User: The target is a VRR-NUC domain-containing protein from Pseudomonadota: MNTEHIEAVLLMRAVTGAEIEWPELRWFFAVPNGGHRSKRVAAEMKAEGVRAGVSDYLFPVQRGGFVGLAIELKRIDGGRTSKEQRDFIAHLRSQGWRAEVCRGWEQAWAVLRDYLVADGCEMEEAA
The starting minibinder, 64 residues long, is: GKKESLLRQLAYHKRNMIFLLNYIKGGLKSDDPEYSSPDAIADDIDVVIELIEKFSAVLKEFLQ

Predicted structure:
Amino acid sequence: MNTEHIEAVLLMRAVTGAEIEWPELRWFFAVPNGGHRSKRVAAEMKAEGVRAGVSDYLFPVQRGGFVGLAIELKRIDGGRTSKEQRDFIAHLRSQGWRAEVCRGWEQAWAVLRDYLVADGCEMEEAA
Amino acid sequence: GKKESLLRQLAYHKRNMIFLLNYIKGGLKSDDPEYSSPDAIADDIDVVIELIEKFSAVLKEFLQ
């Protein structure tokens, strides 16, 4: 848990540091769907509509033929995706989103930067 | 093997420490209250301290 928190802080510091150059990053946000909490707080969040499996970050900015980007952030040394996480990612992809599972903040930041600079249909370069 | 994996973890924690320290330094030079507030800087320093502790734990394992 603390390891995922560190990854999240580092990612958001990279994003915050880049907002002056790329103002669209203001639309990149965390979904509060994880972490340790009391059973009472967890029940209140569920009653308010929090759902298991929703990606950790959403970026509802259209790029490269995608309507938005979703990132599931895992610590560098572990973390399997749950069935709920895989189902949500598959659903987003079926709806025109790019959705990625990233291990560590550096991978997530690379994906986000790649997404951000795409101006139209992304074409893969020859190998 | 396991020794190479531990070395990669050491390098990872080191890079993360350096990145966050540079971010803090940039914030100290900024006139943006979000970057330069004492509470925000203190929170970021707490994360650096935790990274140092993780580095130390991995180093202890490497030396065993």
Where do they meet?

Reply: The binder's first helix lies against target Glu7, Leu10, Arg13, Ile76, Trp105 and Glu106. Its second helix meets target Thr3, Ile6 and Arg13, and the connecting loop reaches target Thr16. All structures and outcomes here are computed predictions, not measurements.

User: Classify the effect of binder mutation Glu34→Lys on affinity: enhancing, neutral or detrimental?

Reply: Enhancing, as predicted. This loop glutamate has no steady partner, whereas lysine reverses the charge and forms a salt bridge with target Glu19. The first helix also gains contacts with target Met1 and Asn2. This mutant becomes the reference, the design that further mutants are built on and compared with.

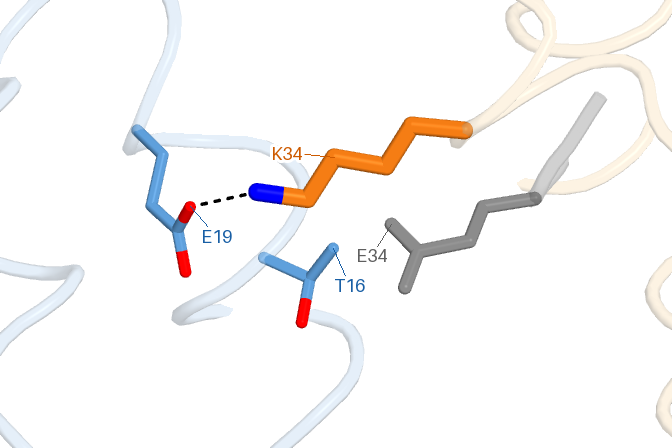
Glu34→Lys, with the old side chain gray, the new one orange, and target Thr16 and Glu19 blue. The close-ups each come from a single predicted structure, whose polar contacts are dashed; a bond that most other predictions lack is treated as absent in the text.

User: Might the Tyr12→His mutant bind more poorly?

Reply: Yes, poorer binding is expected. On the first helix, histidine keeps the hydrogen bond to target Glu7 and the contact with Ile76, but the smaller ring no longer reaches target Met1. A few contacts elsewhere also disappear, which may contribute.

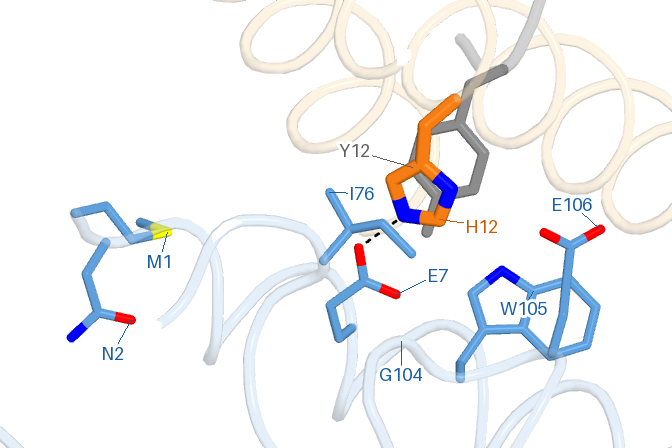
Tyr12→His beside target Met1, Glu7 and Ile76.

User: Does Leu20→Arg represent an improvement?

Reply: No, a large predicted regression. This first-helix leucine rests against target Leu10 and Arg13. The mutant cannot be placed reliably, so its contacts are unknown, but a positive charge probably sits badly between a hydrophobic side chain and another arginine.

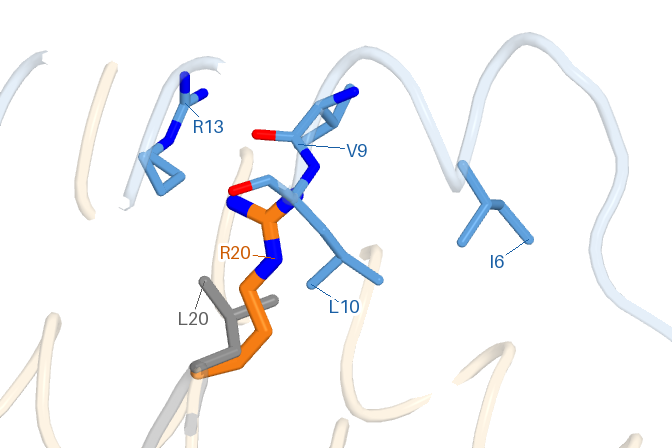
Leu20→Arg, overlaid on the reference pose, near target Leu10 and Arg13.

User: Does Asp44→Asn make the binder stickier?

Reply: No, it is predicted to be less sticky. From the second helix, aspartate forms a salt bridge with target Arg13. Asparagine has a similar shape and still hydrogen-bonds there, which suggests that the charge itself matters.

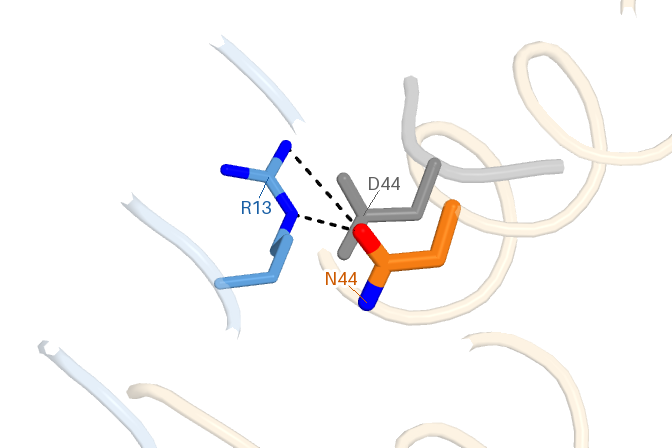
Asp44→Asn beside target Arg13.

User: Say what Gln9→Met does to the interaction.

Reply: Nothing notable; the modelled interaction holds. This first-helix position trades contact with target Met1 for target Ile76, apparently an even exchange. The reference keeps glutamine.

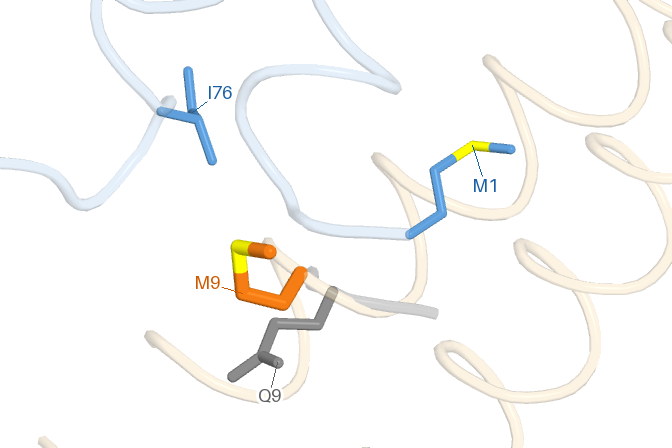
Gln9→Met with target Met1 and Ile76.

User: Is the interaction likely to be reinforced by Asn16→Ser?

Reply: Yes, reinforcement is predicted. Both first-helix residues touch target Leu10 and hydrogen-bond to Trp105. The smaller serine may let the helix settle differently, since binder Tyr12 gains a hydrogen bond to the backbone of target Trp105 while the helix gives up contacts with target Met1 and Asn2. Ser16 joins the reference.

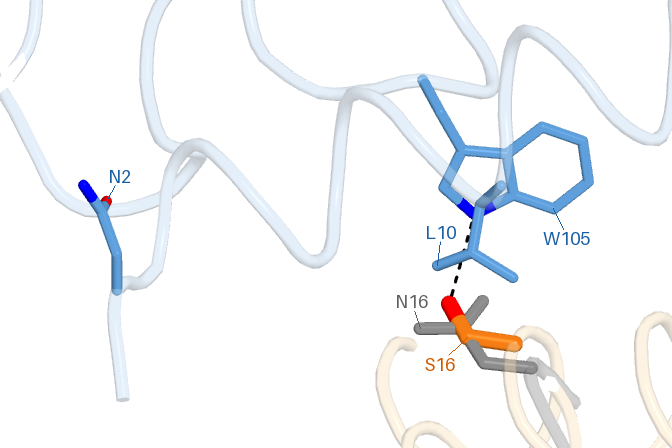
Asn16→Ser beside target Leu10 and Trp105.

User: Classify Leu20→Pro with Tyr23→Ile: enhancing, neutral or detrimental?

Reply: Detrimental, in the prediction. Proline keeps contact with target Leu10 but loses Arg13, which isoleucine touches as tyrosine does. The binder's loop also loses its salt bridge and hydrogen bond to the target. Proline may distort the first helix, though the two effects cannot be separated.

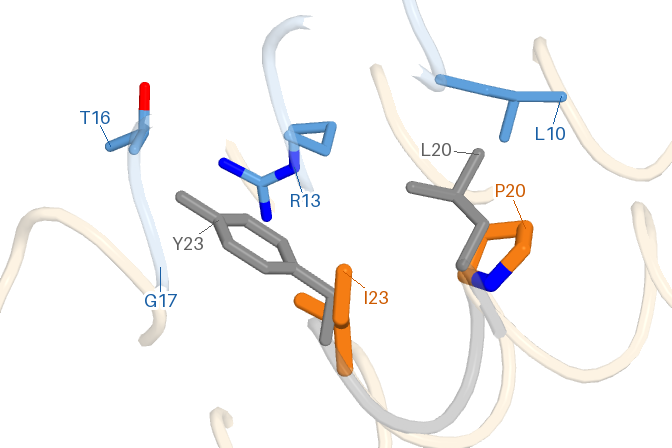
Leu20→Pro and Tyr23→Ile near target Leu10, Arg13 and Thr16.

User: Might Tyr23→Gln bind more poorly?

Reply: Yes, weaker binding is expected. The tyrosine lies against target Arg13, while glutamine only grazes it. An aromatic ring probably offers the arginine a broad surface that a flexible amide cannot.

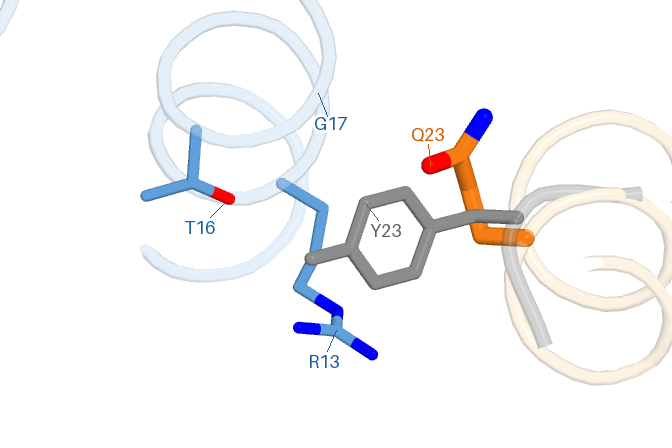
Tyr23→Gln beside target Arg13, Thr16 and Gly17.

User: Is Leu20→His an improvement?

Reply: No, predicted binding is far worse. Histidine still touches target Leu10 and Arg13, but binder Ser16 loses its contact with that leucine, and the loop loses its polar links to target Thr16 and Glu19. A rigid, polar ring seems to fit poorly here and unsettle the surrounding interface.

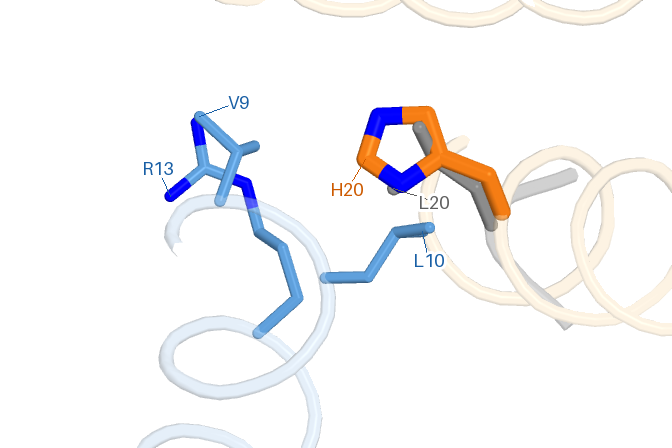
Leu20→His with target Val9, Leu10 and Arg13.

User: Do Arg15→His and Asp44→Gln together make the binder stickier?

Reply: No, much less sticky by prediction. In the reference, first-helix Arg15 pairs with target Glu106, and Asp44 with target Arg13. No trustworthy arrangement emerges for the mutant, plausibly because both charges are removed at once.

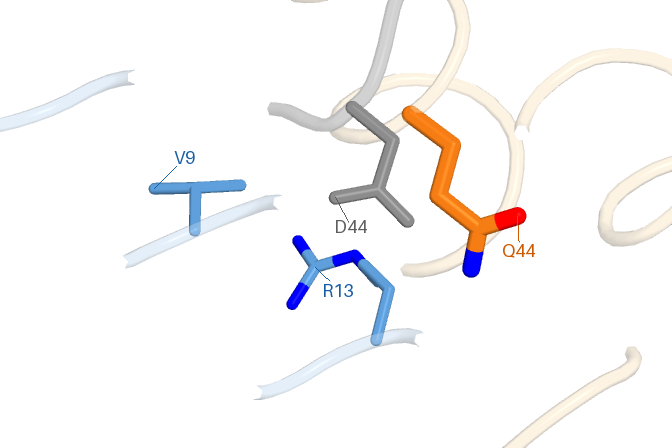
Asp44→Gln, one of the two mutations, near target Val9 and Arg13.

User: Say what Asp44→Pro with Lys54→Phe does.

Reply: The pair loosens the modelled interaction. Proline gives up the salt bridge and hardly reaches target Arg13. Farther along the second helix, phenylalanine loses lysine's hydrogen bond to target Thr3, keeps Ile6, and adds Met1 and Asn2. The missing charge is a likely cause, given Asp44→Asn, but neither mutation is tested alone.

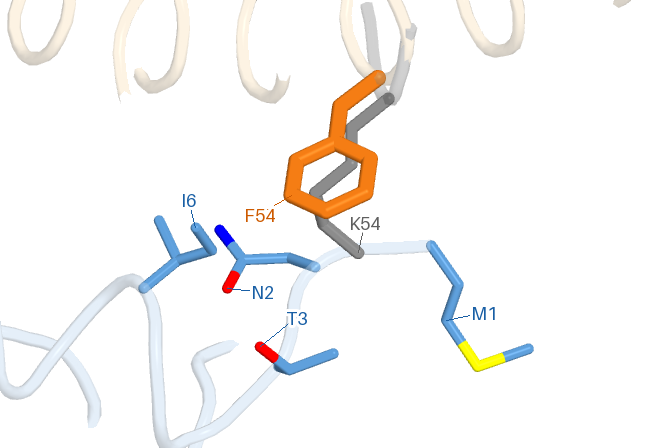
Lys54→Phe, one of the pair, with target Met1, Asn2, Thr3 and Ile6.

User: Is Tyr23→Trp likely to reinforce the interaction?

Reply: No, it is expected to stay about the same. Tryptophan preserves the aromatic contact with target Arg13 and extends to Thr16 and Gly17, but the extra reach brings no evident benefit. Tyrosine stays.

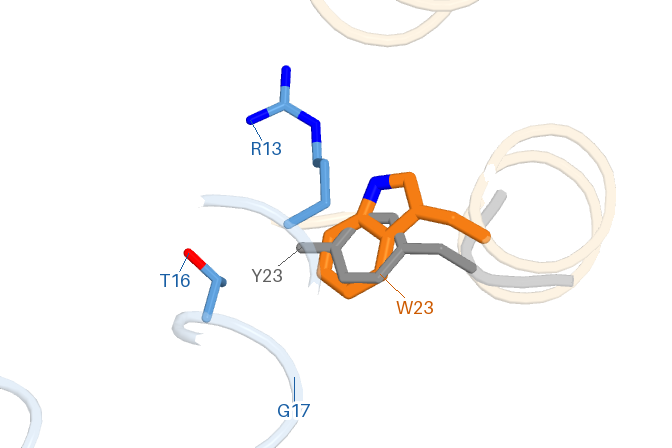
Tyr23→Trp beside target Arg13, Thr16 and Gly17.

User: How would you classify Ser16→Asp with Tyr23→Glu?

Reply: Strongly detrimental to predicted affinity. The mutant has no dependable placement, so contacts cannot explain the result. Aspartate may bury a charge where serine meets target Leu10 and Trp105, and glutamate removes the ring beside target Arg13. Either or both could be responsible.

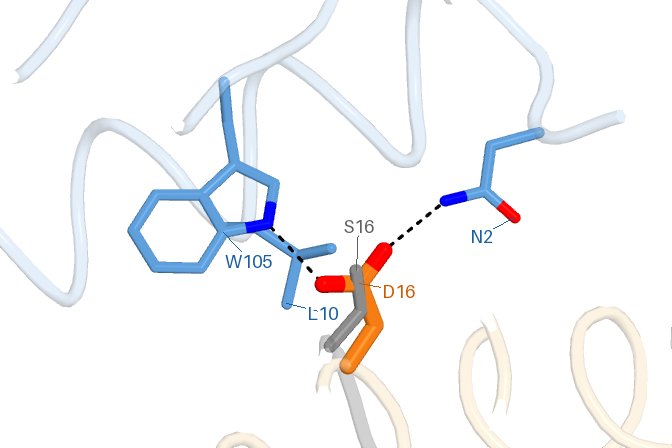
Ser16→Asp, one of the two mutations, near target Leu10 and Trp105.

User: Might Tyr35→Phe with Lys54→Ile bind more poorly?

Reply: No, it is predicted to bind better. In the loop, phenylalanine still rests on target Thr16, without tyrosine's hydrogen bond to its backbone. Isoleucine touches target Met1 and Thr3, in place of lysine's hydrogen bond to Thr3 and contact with Ile6. Nonpolar packing apparently makes up for the lost bonds, though neither mutation can be credited alone. Both enter the reference.

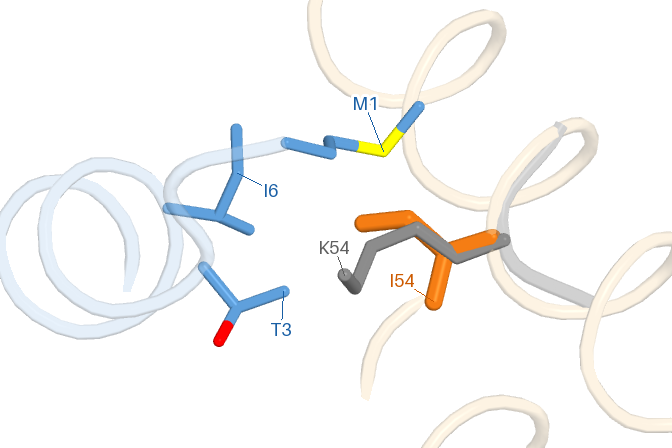
Lys54→Ile, one of the pair, with target Met1, Thr3 and Ile6.

User: Does Tyr12→His with Leu20→Met represent an improvement?

Reply: Yes, a predicted improvement. Histidine keeps target Glu7 and Ile76, and hydrogen-bonds to Glu106 instead of the Trp105 backbone. Flexible, hydrophobic methionine spans target Leu10 and Arg13, whereas leucine in this reference reaches only Leu10. Since Tyr12→His alone fares worse in an earlier reference, methionine may drive the gain, but the surroundings have changed too. Both are carried forward.

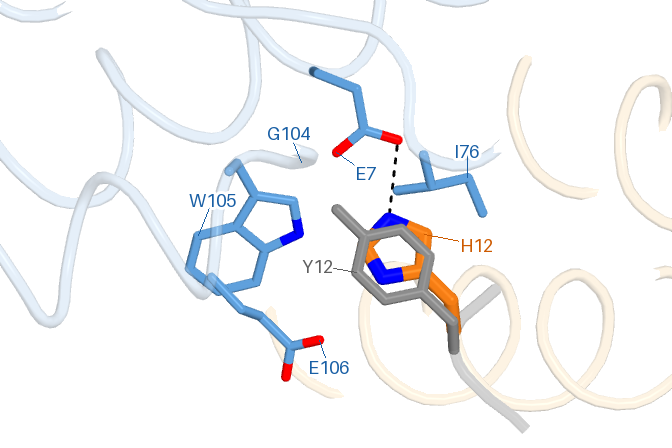
Tyr12→His, one of the two mutations, beside target Glu7, Ile76, Trp105 and Glu106.

User: Does Phe35→Glu make the binder stickier?

Reply: No, it is expected to be less sticky. Phenylalanine covers target Thr16 and Gly17, while glutamate scarcely meets Thr16. Binder Lys34 also loses its salt bridge to target Glu19, so the ring may help hold the loop in place.

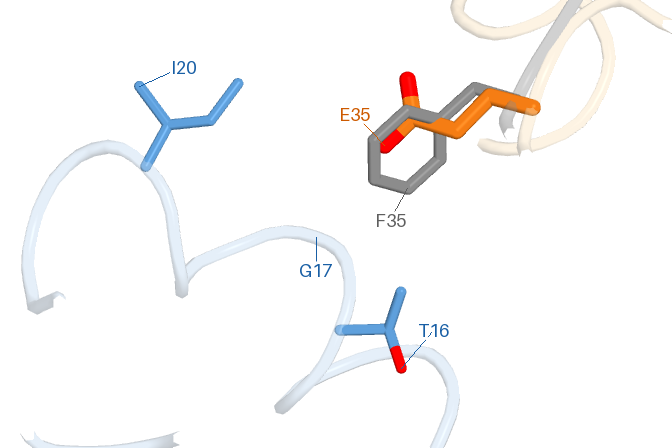
Phe35→Glu near target Thr16, Gly17 and Ile20.

User: Say what Arg15→His with Glu50→Ile does.

Reply: Together they loosen the predicted interaction. Histidine only brushes target Glu106, and arginine's salt bridge is gone. On the second helix, isoleucine keeps glutamate's contact with target Ile6 and adds Met1, which seemingly does not compensate. Neither is kept.

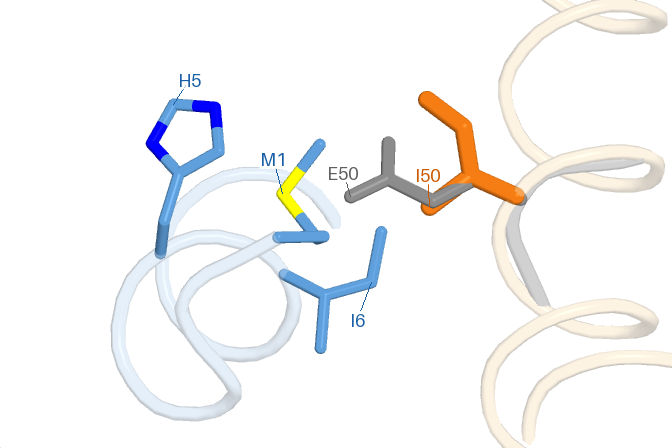
Glu50→Ile, one of the pair, with target Met1, His5 and Ile6.

User: Which design is best overall?

Reply: The one carrying Tyr12→His, Asn16→Ser, Leu20→Met, Glu34→Lys, Tyr35→Phe and Lys54→Ile. Its interface is modelled confidently, and its predicted binding is far better than that of the starting design.
Its sequence is: GKKESLLRQLAHHKRSMIFMLNYIKGGLKSDDPKFSSPDAIADDIDVVIELIEIFSAVLKEFLQ

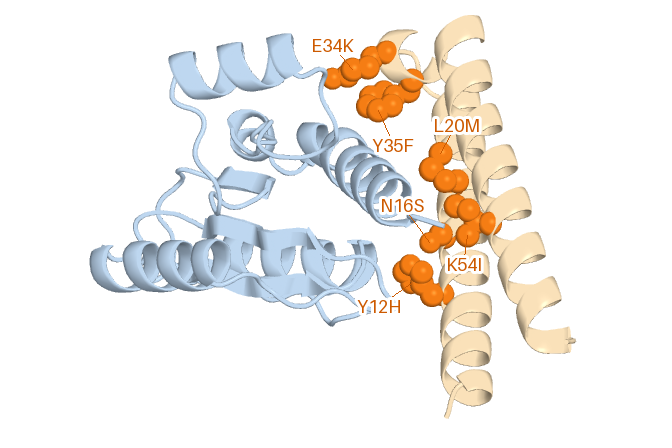
The final complex, with the target pale blue, the binder pale orange, and side chains that differ from the start as orange spheres.

User: What does this target want from a binder?

Reply: The predictions favor a hydrophobic center over target Leu10, with leucine or methionine at binder position 20, a small serine at 16, and Phe19, which is never varied. They favor an aromatic ring at 23 against target Arg13, and another at 35 against target Thr16. Around this center they favor matched charges: binder Arg15, Lys34 and Asp44 opposite target Glu106, Glu19 and Arg13, respectively. Binder His12, by target Glu7, and binder Ile54, by the target's N-terminus, are supported only as parts of paired mutations.

They disfavor arginine or histidine at binder position 20, losing the ring at 23 or 35, and neutralizing Asp44. On the weaker evidence of double mutants, they also disfavor histidine at 15, aspartate at 16 and proline in either helix.